# A helical minibinder against a LexA family protein

The binder covers a surface of two loops and the neighbouring helices on a LexA family protein from Bacillales, possibly a single domain of that protein. Both the structures and the effects described here come from computational prediction, not from experiment.

Target sequence: MHLTMMQKAVLTYIERFQDKHGFAPTQREITSGINLKSASTVNSHLNNLEEKGFIKRKEFSPRALTILVRSDEADERTINVNT

Starting binder, 94 residues: NSEEKIKKYYAKLMQKFFKKSDELVKKLYYGEISDEEFLKRITKLMEKYREAIKYNREPTRNYLLDILDYFKSKGSKKAKVIEKLIKIFDKKFQ

Predicted complex (target, then binder):
Amino acid sequence: MHLTMMQKAVLTYIERFQDKHGFAPTQREITSGINLKSASTVNSHLNNLEEKGFIKRKEFSPRALTILVRSDEADERTINVNT
Amino acid sequence: NSEEKIKKYYAKLMQKFFKKSDELVKKLYYGEISDEEFLKRITKLMEKYREAIKYNREPTRNYLLDILDYFKSKGSKKAKVIEKLIKIFDKKFQ
């Protein structure tokens, strides 16, 4: 259940974009925002995040990306859930 | 603060626009509406959300470009309709 450095960077960018704009980024915006040269590379990272249960996507809905598990929870270093 | 409230207000309107636009895009892709009917309905939708789109011009254009990329990746001839929509958008929101 560990994320690669780049997968975590993608997830973190998605979180920051949503906090800033109030809606999820498109794949094109993610590609631009993390300065990758290939959209296919970003799509591969998104597929992995979705497979690992960190995000959910919907066909025909570029802005319907949902974060299921936040990046700080993925790190397991800072989550202090007092229940 | 009032700037954060305005941003949140327009973000909520943009979410409604994206949701309604997604439904029209899906219908176009599957041929459930004609090219002309799609362009008519989405143009009316853009006018309804005009101020929110003006506030979020770049994100809205990126949304349309992402749709274009998707249609091209599927080899859909409807990609040309999305290209026409982007030209309409650019003219309307200059």

One target loop presents Gly22 and Phe23, the other runs through Glu59, Phe60, Ser61, Pro62 and Arg63, and an adjacent helix carries Arg28 and Glu29. The binder meets them mainly with helices 1 and 3. Every mutation is in the binder, and each variant is built on and compared with the running best, initially the starting design.

## The Gly22 loop and the Pro62 region

A11G removes the helix 1 methyl group that rests against target Gly22. The variant ranks lower. Gly11 only grazes target His21, Gly22 and Phe23, although binder Asp66 gains a salt bridge to target Arg28. The lost packing and glycine's poor helix propensity probably both contribute.

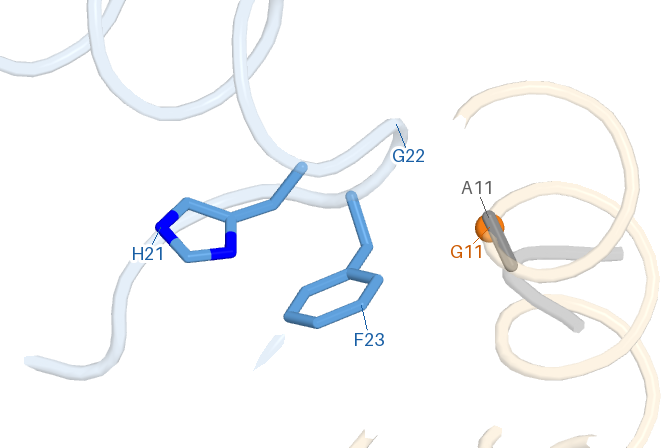
A11G near target His21, Gly22 and Phe23, with the old side chain in gray, the new one in orange and target residues in blue. The close-ups each come from a single predicted structure, whose polar contacts are dashed; a bond that most other predictions lack is treated as absent in the text.

A11V enlarges the same alanine beside target Gly22. The ranking is essentially unchanged. Valine keeps that contact, but binder Met14 and Asn56 leave target Phe23, and binder Lys7 loses a backbone hydrogen bond to target Lys20. The extra bulk seems tolerated but brings no advantage.

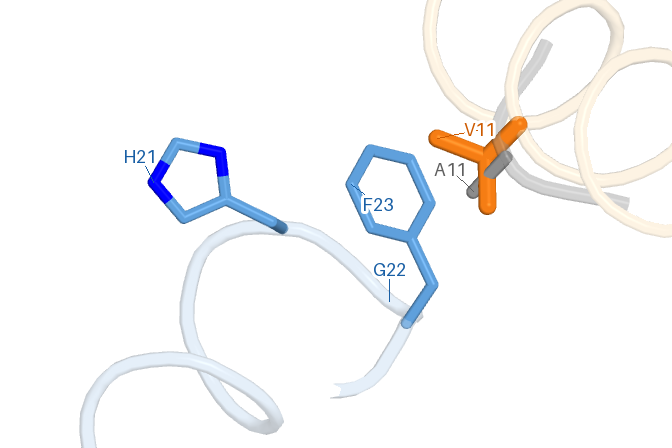
A11V beside target His21, Gly22 and Phe23.

A11R+D22G replaces that alanine together with binder Asp22, which hydrogen-bonds to target Ser61. This variant ranks far lower. Arg11 retains the contact with target Gly22 and bonds to the backbone of target His21, while the new glycine hardly reaches target Phe60 or Ser61. Losing the serine bond and loosening helix 1 may be responsible, but the arginine cannot be excluded.

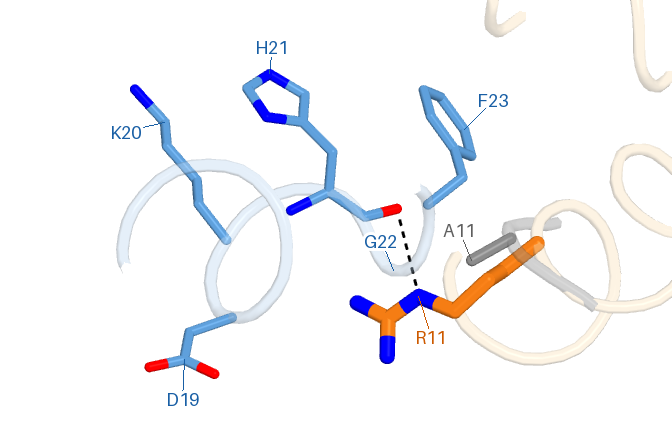
A11R with target residues Asp19 through Phe23.

D66L+Y70R alters helix 3, where Asp66 lies against target Thr26 and Pro62 and bonds to the backbone of target Arg28, and Tyr70 contacts target Glu59 and Phe60. The pair is expected to hurt greatly, and the binder can no longer be placed reliably. Leucine cannot reproduce the aspartate's hydrogen bond, which is one possible cause, though neither mutation is isolated.

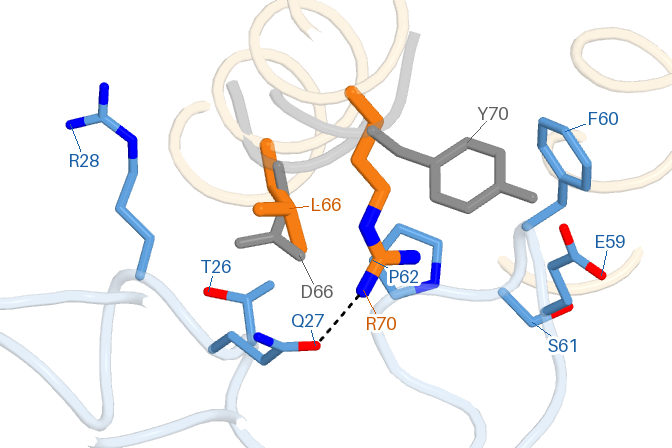
D66L+Y70R with target Thr26 to Arg28 and Glu59 to Pro62.

## The Phe23 patch and Glu29

K7T+P59F changes binder Lys7, which touches target Lys20 and bonds to its backbone, and binder Pro59, which sits against target Phe23. The variant ranks higher and becomes the running best, so both mutations carry forward. Thr7 makes no lasting contact. Phe59 spreads across target Phe17, His21, Phe23 and Glu29 while preserving the position's backbone hydrogen bond to target Arg63, and binder Ala11 now also reaches target Phe23. A large ring filling this aromatic patch is the likelier source of the gain, although K7T may share in it.

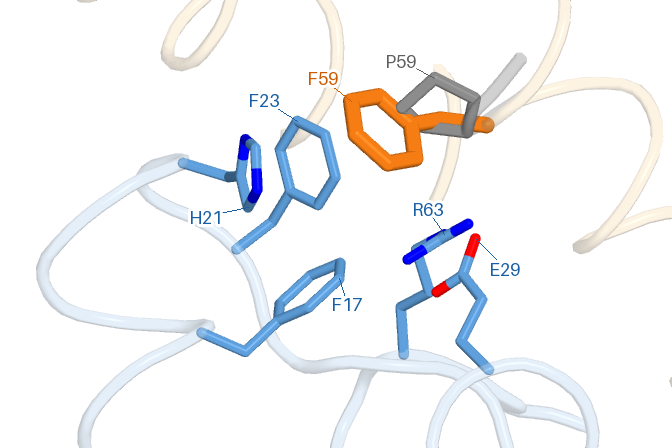
P59F among target Phe17, His21, Phe23, Glu29 and Arg63.

N62R replaces an asparagine that hydrogen-bonds to target Glu29. It is expected to hurt. Arg62 forms a salt bridge with the glutamate, and binder Phe59 and Tyr63 add packing against target Arg63, so the contacts do not explain the drop. A long, charged side chain may be costly to confine so near the target's own arginine.

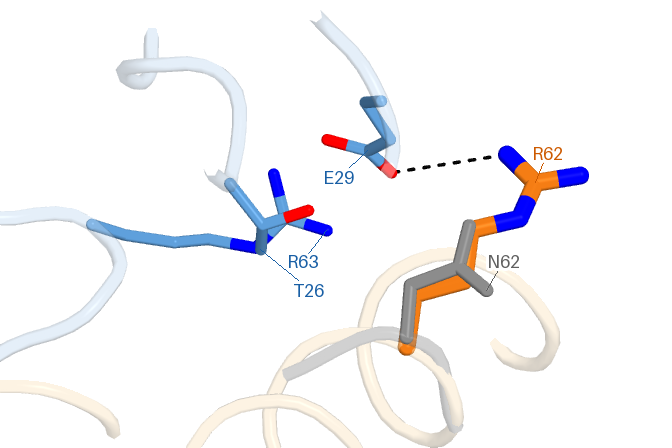
N62R near target Thr26, Glu29 and Arg63.

F18K+L65K puts lysines in place of binder Phe18, which lies against target Phe23 and Arg63, and binder Leu65, which leans on target Arg28. The ranking falls sharply, and no dependable binding arrangement emerges. Both mutations trade hydrophobic packing for positive charge beside a target arginine, so either could be responsible.

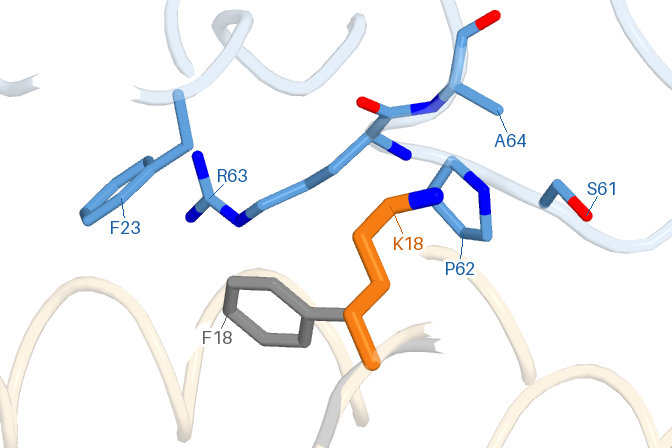
F18K, laid onto the earlier design's pose, with target Phe23 and Ser61 to Ala64.

## Helix 4 and the Phe60 loop

K77E reverses the charge of a helix 4 residue that has no stable contact with the target. The variant ranks about level and is not retained. Glu77 is equally uninvolved, which probably explains the lack of effect.

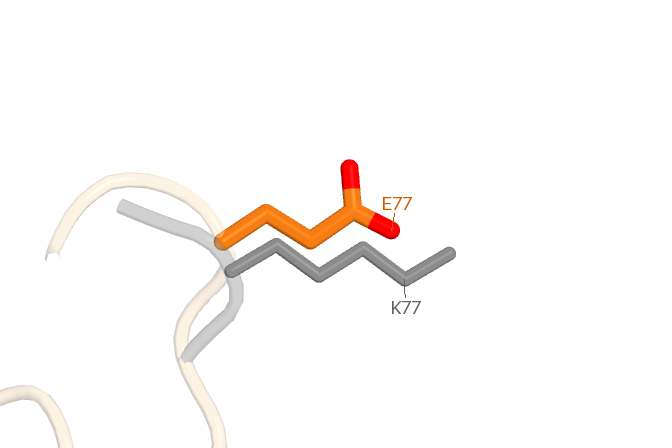
K77E, with no target residue close enough to be drawn.

F18T+Y29S shrinks two aromatics of helix 1: Phe18, against target Phe23 and Arg63, and Tyr29, against target Phe60. This combination ranks lower. Ser29 still meets target Phe60, but Thr18 leaves target Phe23 and only brushes Arg63, and binder Asp66 loses packing against target Arg28. Reduced hydrophobic coverage is a plausible cause, with the share of each mutation unknown.

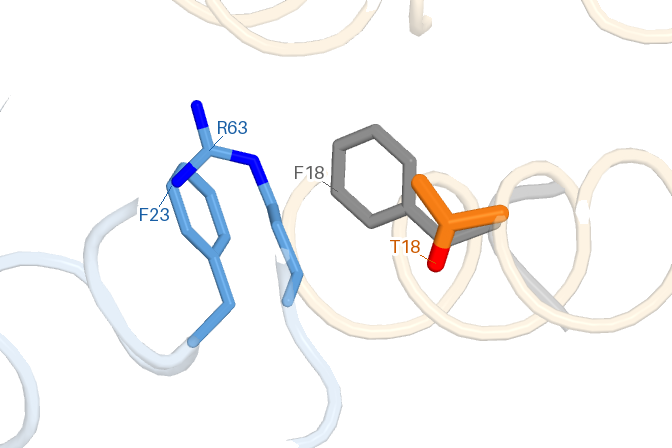
F18T near target Phe23 and Arg63.

Y70N removes the binder ring that touches target Glu59 and Phe60 and hydrogen-bonds to the glutamate. It makes little difference to the ranking. Asn70 stays against target Phe60, and binder Lys74 now contacts that ring and forms a salt bridge with target Glu59, while binder Asp66 loses packing against target Arg28. The lysine may compensate for the missing tyrosine.

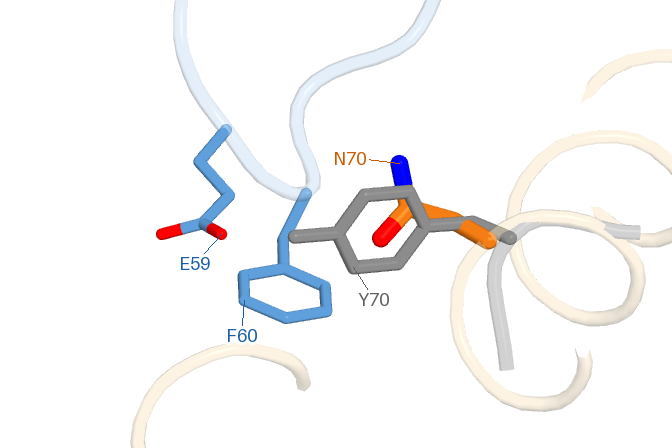
Y70N beside target Glu59 and Phe60.

Y30A+F59L trims binder Tyr30, which rests on target Phe60, and binder Phe59, which covers the Phe23 patch and Glu29 of the target. The pair is expected to hurt. Ala30 loses contact, and Leu59 keeps the aromatic neighbours and backbone bond but no longer reaches target Glu29. A new salt bridge from binder Lys74 to target Glu59 apparently fails to offset the smaller side chains.

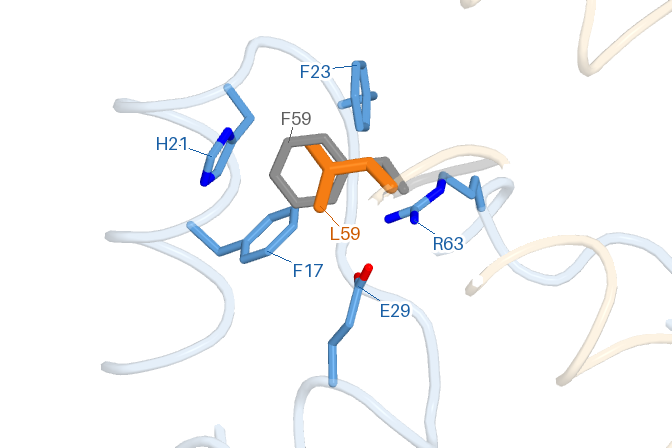
F59L among target Phe17, His21, Phe23, Glu29 and Arg63.

Y70E puts an acid in place of the tyrosine that contacts target Glu59 and Phe60. This variant ranks higher and is carried forward as the running best. Although Glu70 lies near the like charge of target Glu59, it hydrogen-bonds to the backbone of target Phe60 and still packs against that residue. Binder Tyr30 shifts from target Phe60 to a hydrogen bond with Glu59, binder Phe71 reaches Phe60, and binder Lys74 rests against Glu59. The backbone bond, which asparagine does not make, and the rearrangement probably outweigh the repulsion and some lost packing between binder Asp66 and target Arg28.

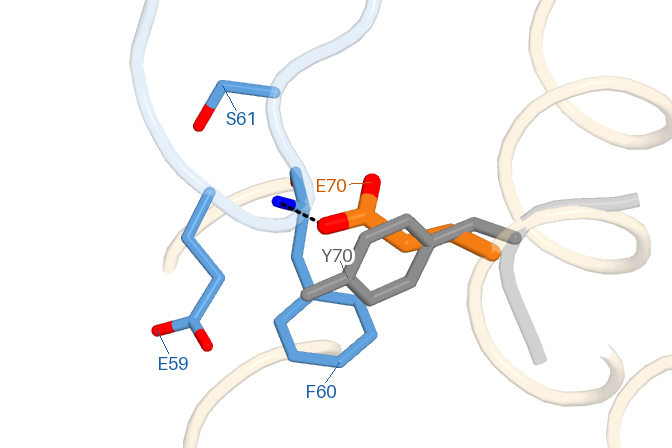
Y70E beside target Glu59, Phe60 and Ser61.

## Backbone contacts and the flanks of Phe60

Q15L+D66F replaces two polar binder residues. Gln15 bonds to the backbone of target Gly22, while Asp66 now bonds to the backbone of target Gln27, pairs with Arg28 and touches Thr26 and Pro62. The variant ranks lower. Leu15 settles against target Phe23 and Phe66 against target Gln27 and Pro62, but the hydrogen bonds and salt bridge disappear. The new packing seems an inadequate substitute.

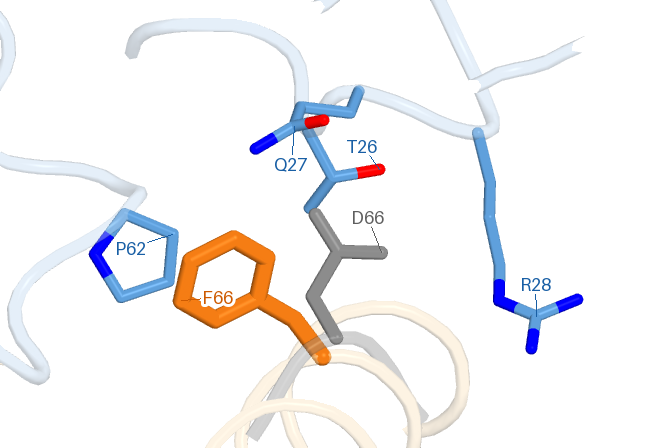
D66F with target Thr26, Gln27, Arg28 and Pro62.

V25M lengthens a helix 1 side chain that contacts target Phe60. No appreciable effect is expected. Met25 only skims the ring, binder Ile67 gains contact with it, and binder Ala11 leaves target Gly22. These small shifts may cancel.

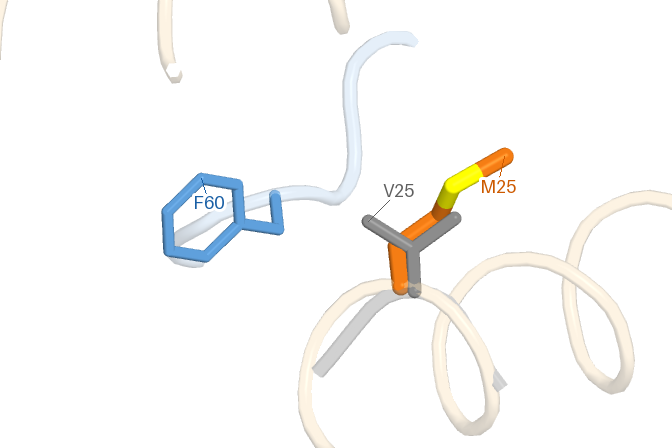
V25M next to target Phe60.

Q15G deletes the side chain that bonds to the backbone of target Gly22. The ranking holds about steady, although Gly15 has no persistent target contact. That bond therefore appears dispensable, which points toward D66F as the larger problem in Q15L+D66F, without excluding a cost from leucine.

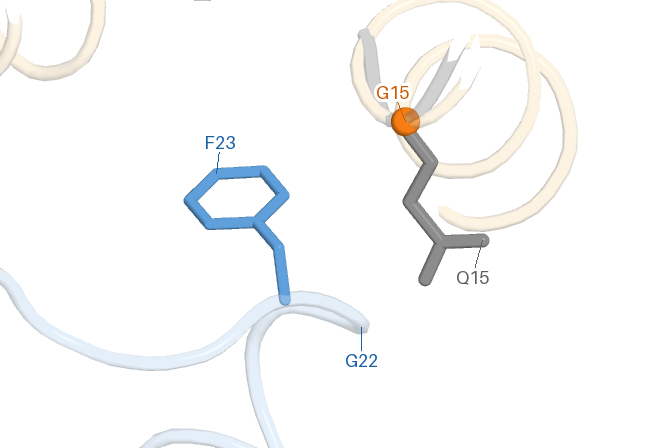
Q15G near target Gly22 and Phe23.

I67M+E70Y changes binder Ile67, which sits against target Pro62, and restores tyrosine in place of the glutamate bonded to the backbone of target Phe60. Together they are expected to hurt. Met67 scarcely contacts the proline. Tyr70 regains its bond to target Glu59 but lacks the backbone bond, binder Tyr30 returns from target Glu59 to Phe60, and binder Val25 and Phe71 leave that ring. This fits a reversal of the Y70E gain, possibly compounded by the methionine.

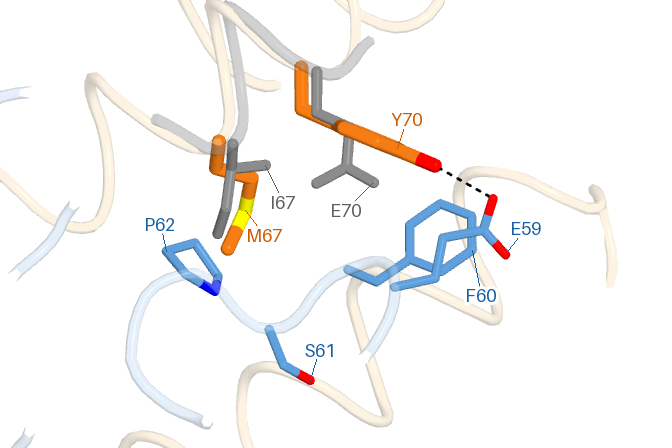
I67M+E70Y along target Glu59, Phe60, Ser61 and Pro62.

D22Y+Y30N replaces the binder's hydrogen-bond partners for target Ser61 and Glu59, respectively. The resulting design ranks lower. Tyr22 lies along target Lys58, Phe60 and Ser61 without the serine bond, Asn30 makes no sustained contact, and binder Lys26 leaves target Phe60. The wider reach of the tyrosine probably cannot repay these losses.

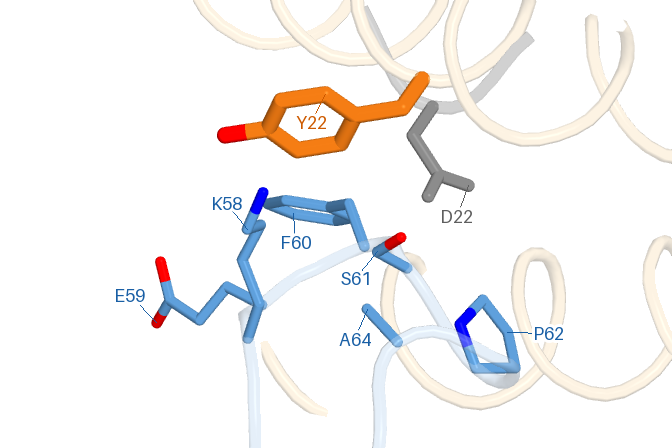
D22Y with target Lys58 to Pro62 and Ala64.

## Around Arg28 and Glu29

F59R+D69N replaces the binder phenylalanine in the target's Phe23 patch and the aspartate that forms a salt bridge with target Arg28. This pair ranks lower. Arg59 keeps much of the packing and adds a hydrogen bond to target His21 and a salt bridge to target Glu29, whereas Asn69 nearly loses touch with target Arg28. The broken ion pair, the cost of placing a charge among aromatic rings, or both could account for the decline.

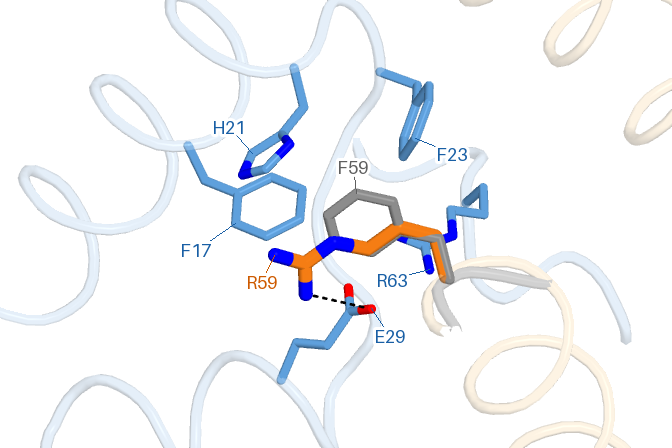
F59R among target Phe17, His21, Phe23, Glu29 and Arg63.

N62H substitutes histidine for the asparagine bonded to target Glu29. The variant ranks on a par with the running best, which stays in place. His62 keeps both the hydrogen bond and the packing, suggesting that a compact, largely neutral donor is sufficient.

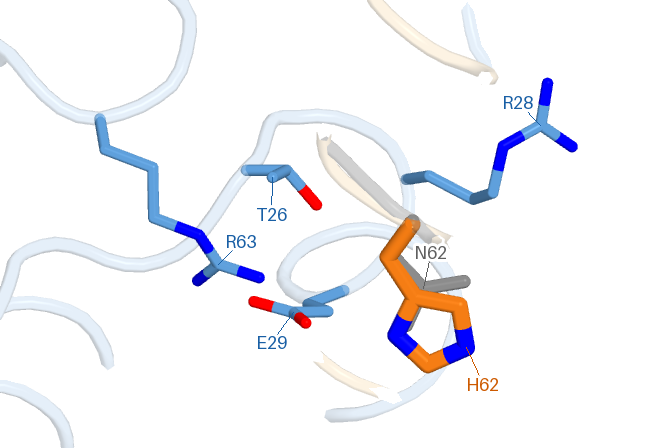
N62H near target Thr26, Arg28, Glu29 and Arg63.

## The resulting design

The best design overall carries K7T+P59F+Y70E. It ranks far higher than the start, and its interface is predicted with confidence.

Final binder: NSEEKITKYYAKLMQKFFKKSDELVKKLYYGEISDEEFLKRITKLMEKYREAIKYNREFTRNYLLDILDEFKSKGSKKAKVIEKLIKIFDKKFQ

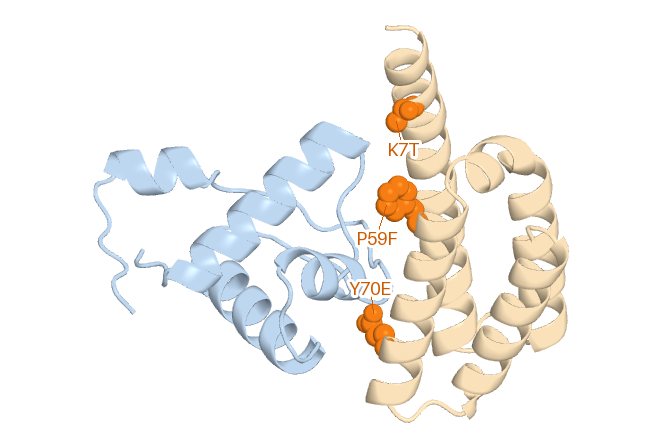
The final complex, with the target in pale blue, the binder in pale orange and the side chains that differ from the start as orange spheres.

## What the target wants

The predictions favor hydrophobic coverage of the target's Phe23 patch. Binder Phe59 spans target Phe17, His21 and Phe23, with binder Met14 and Phe18 alongside and a small side chain such as alanine at position 11. The evidence for Phe18 and Phe59 comes only from paired mutations.

At the target's Phe60 loop, they favor packing combined with specific hydrogen bonds. Glutamate at binder position 70, bonded to the target backbone, is the one improvement isolated by a single mutation. Binder Asp22 and Tyr30 bond to target Ser61 and Glu59, while binder Val25, Lys26, Tyr29 and Phe71 surround target Phe60, and binder Tyr63 and Ile67 cover target Pro62.

Target Arg28 appears best served by aspartates at binder positions 66 and 69 with Leu65 beside them, again on the evidence of paired mutations. Target Glu29 suits asparagine or histidine at binder position 62. Binder positions 15 and 77 seem permissive.

The predictions disfavor glycine at binder position 11 and arginine at 62. Less certainly, they argue against hydrophobic replacements for binder Asp66, removal of the Asp22 hydrogen bond, and smaller or positively charged residues at binder positions 18 and 59. Charge matching alone is a poor guide on this surface: a new salt bridge can accompany a lower ranking, and an acid beside a target acid can be expected to help when it also engages the backbone.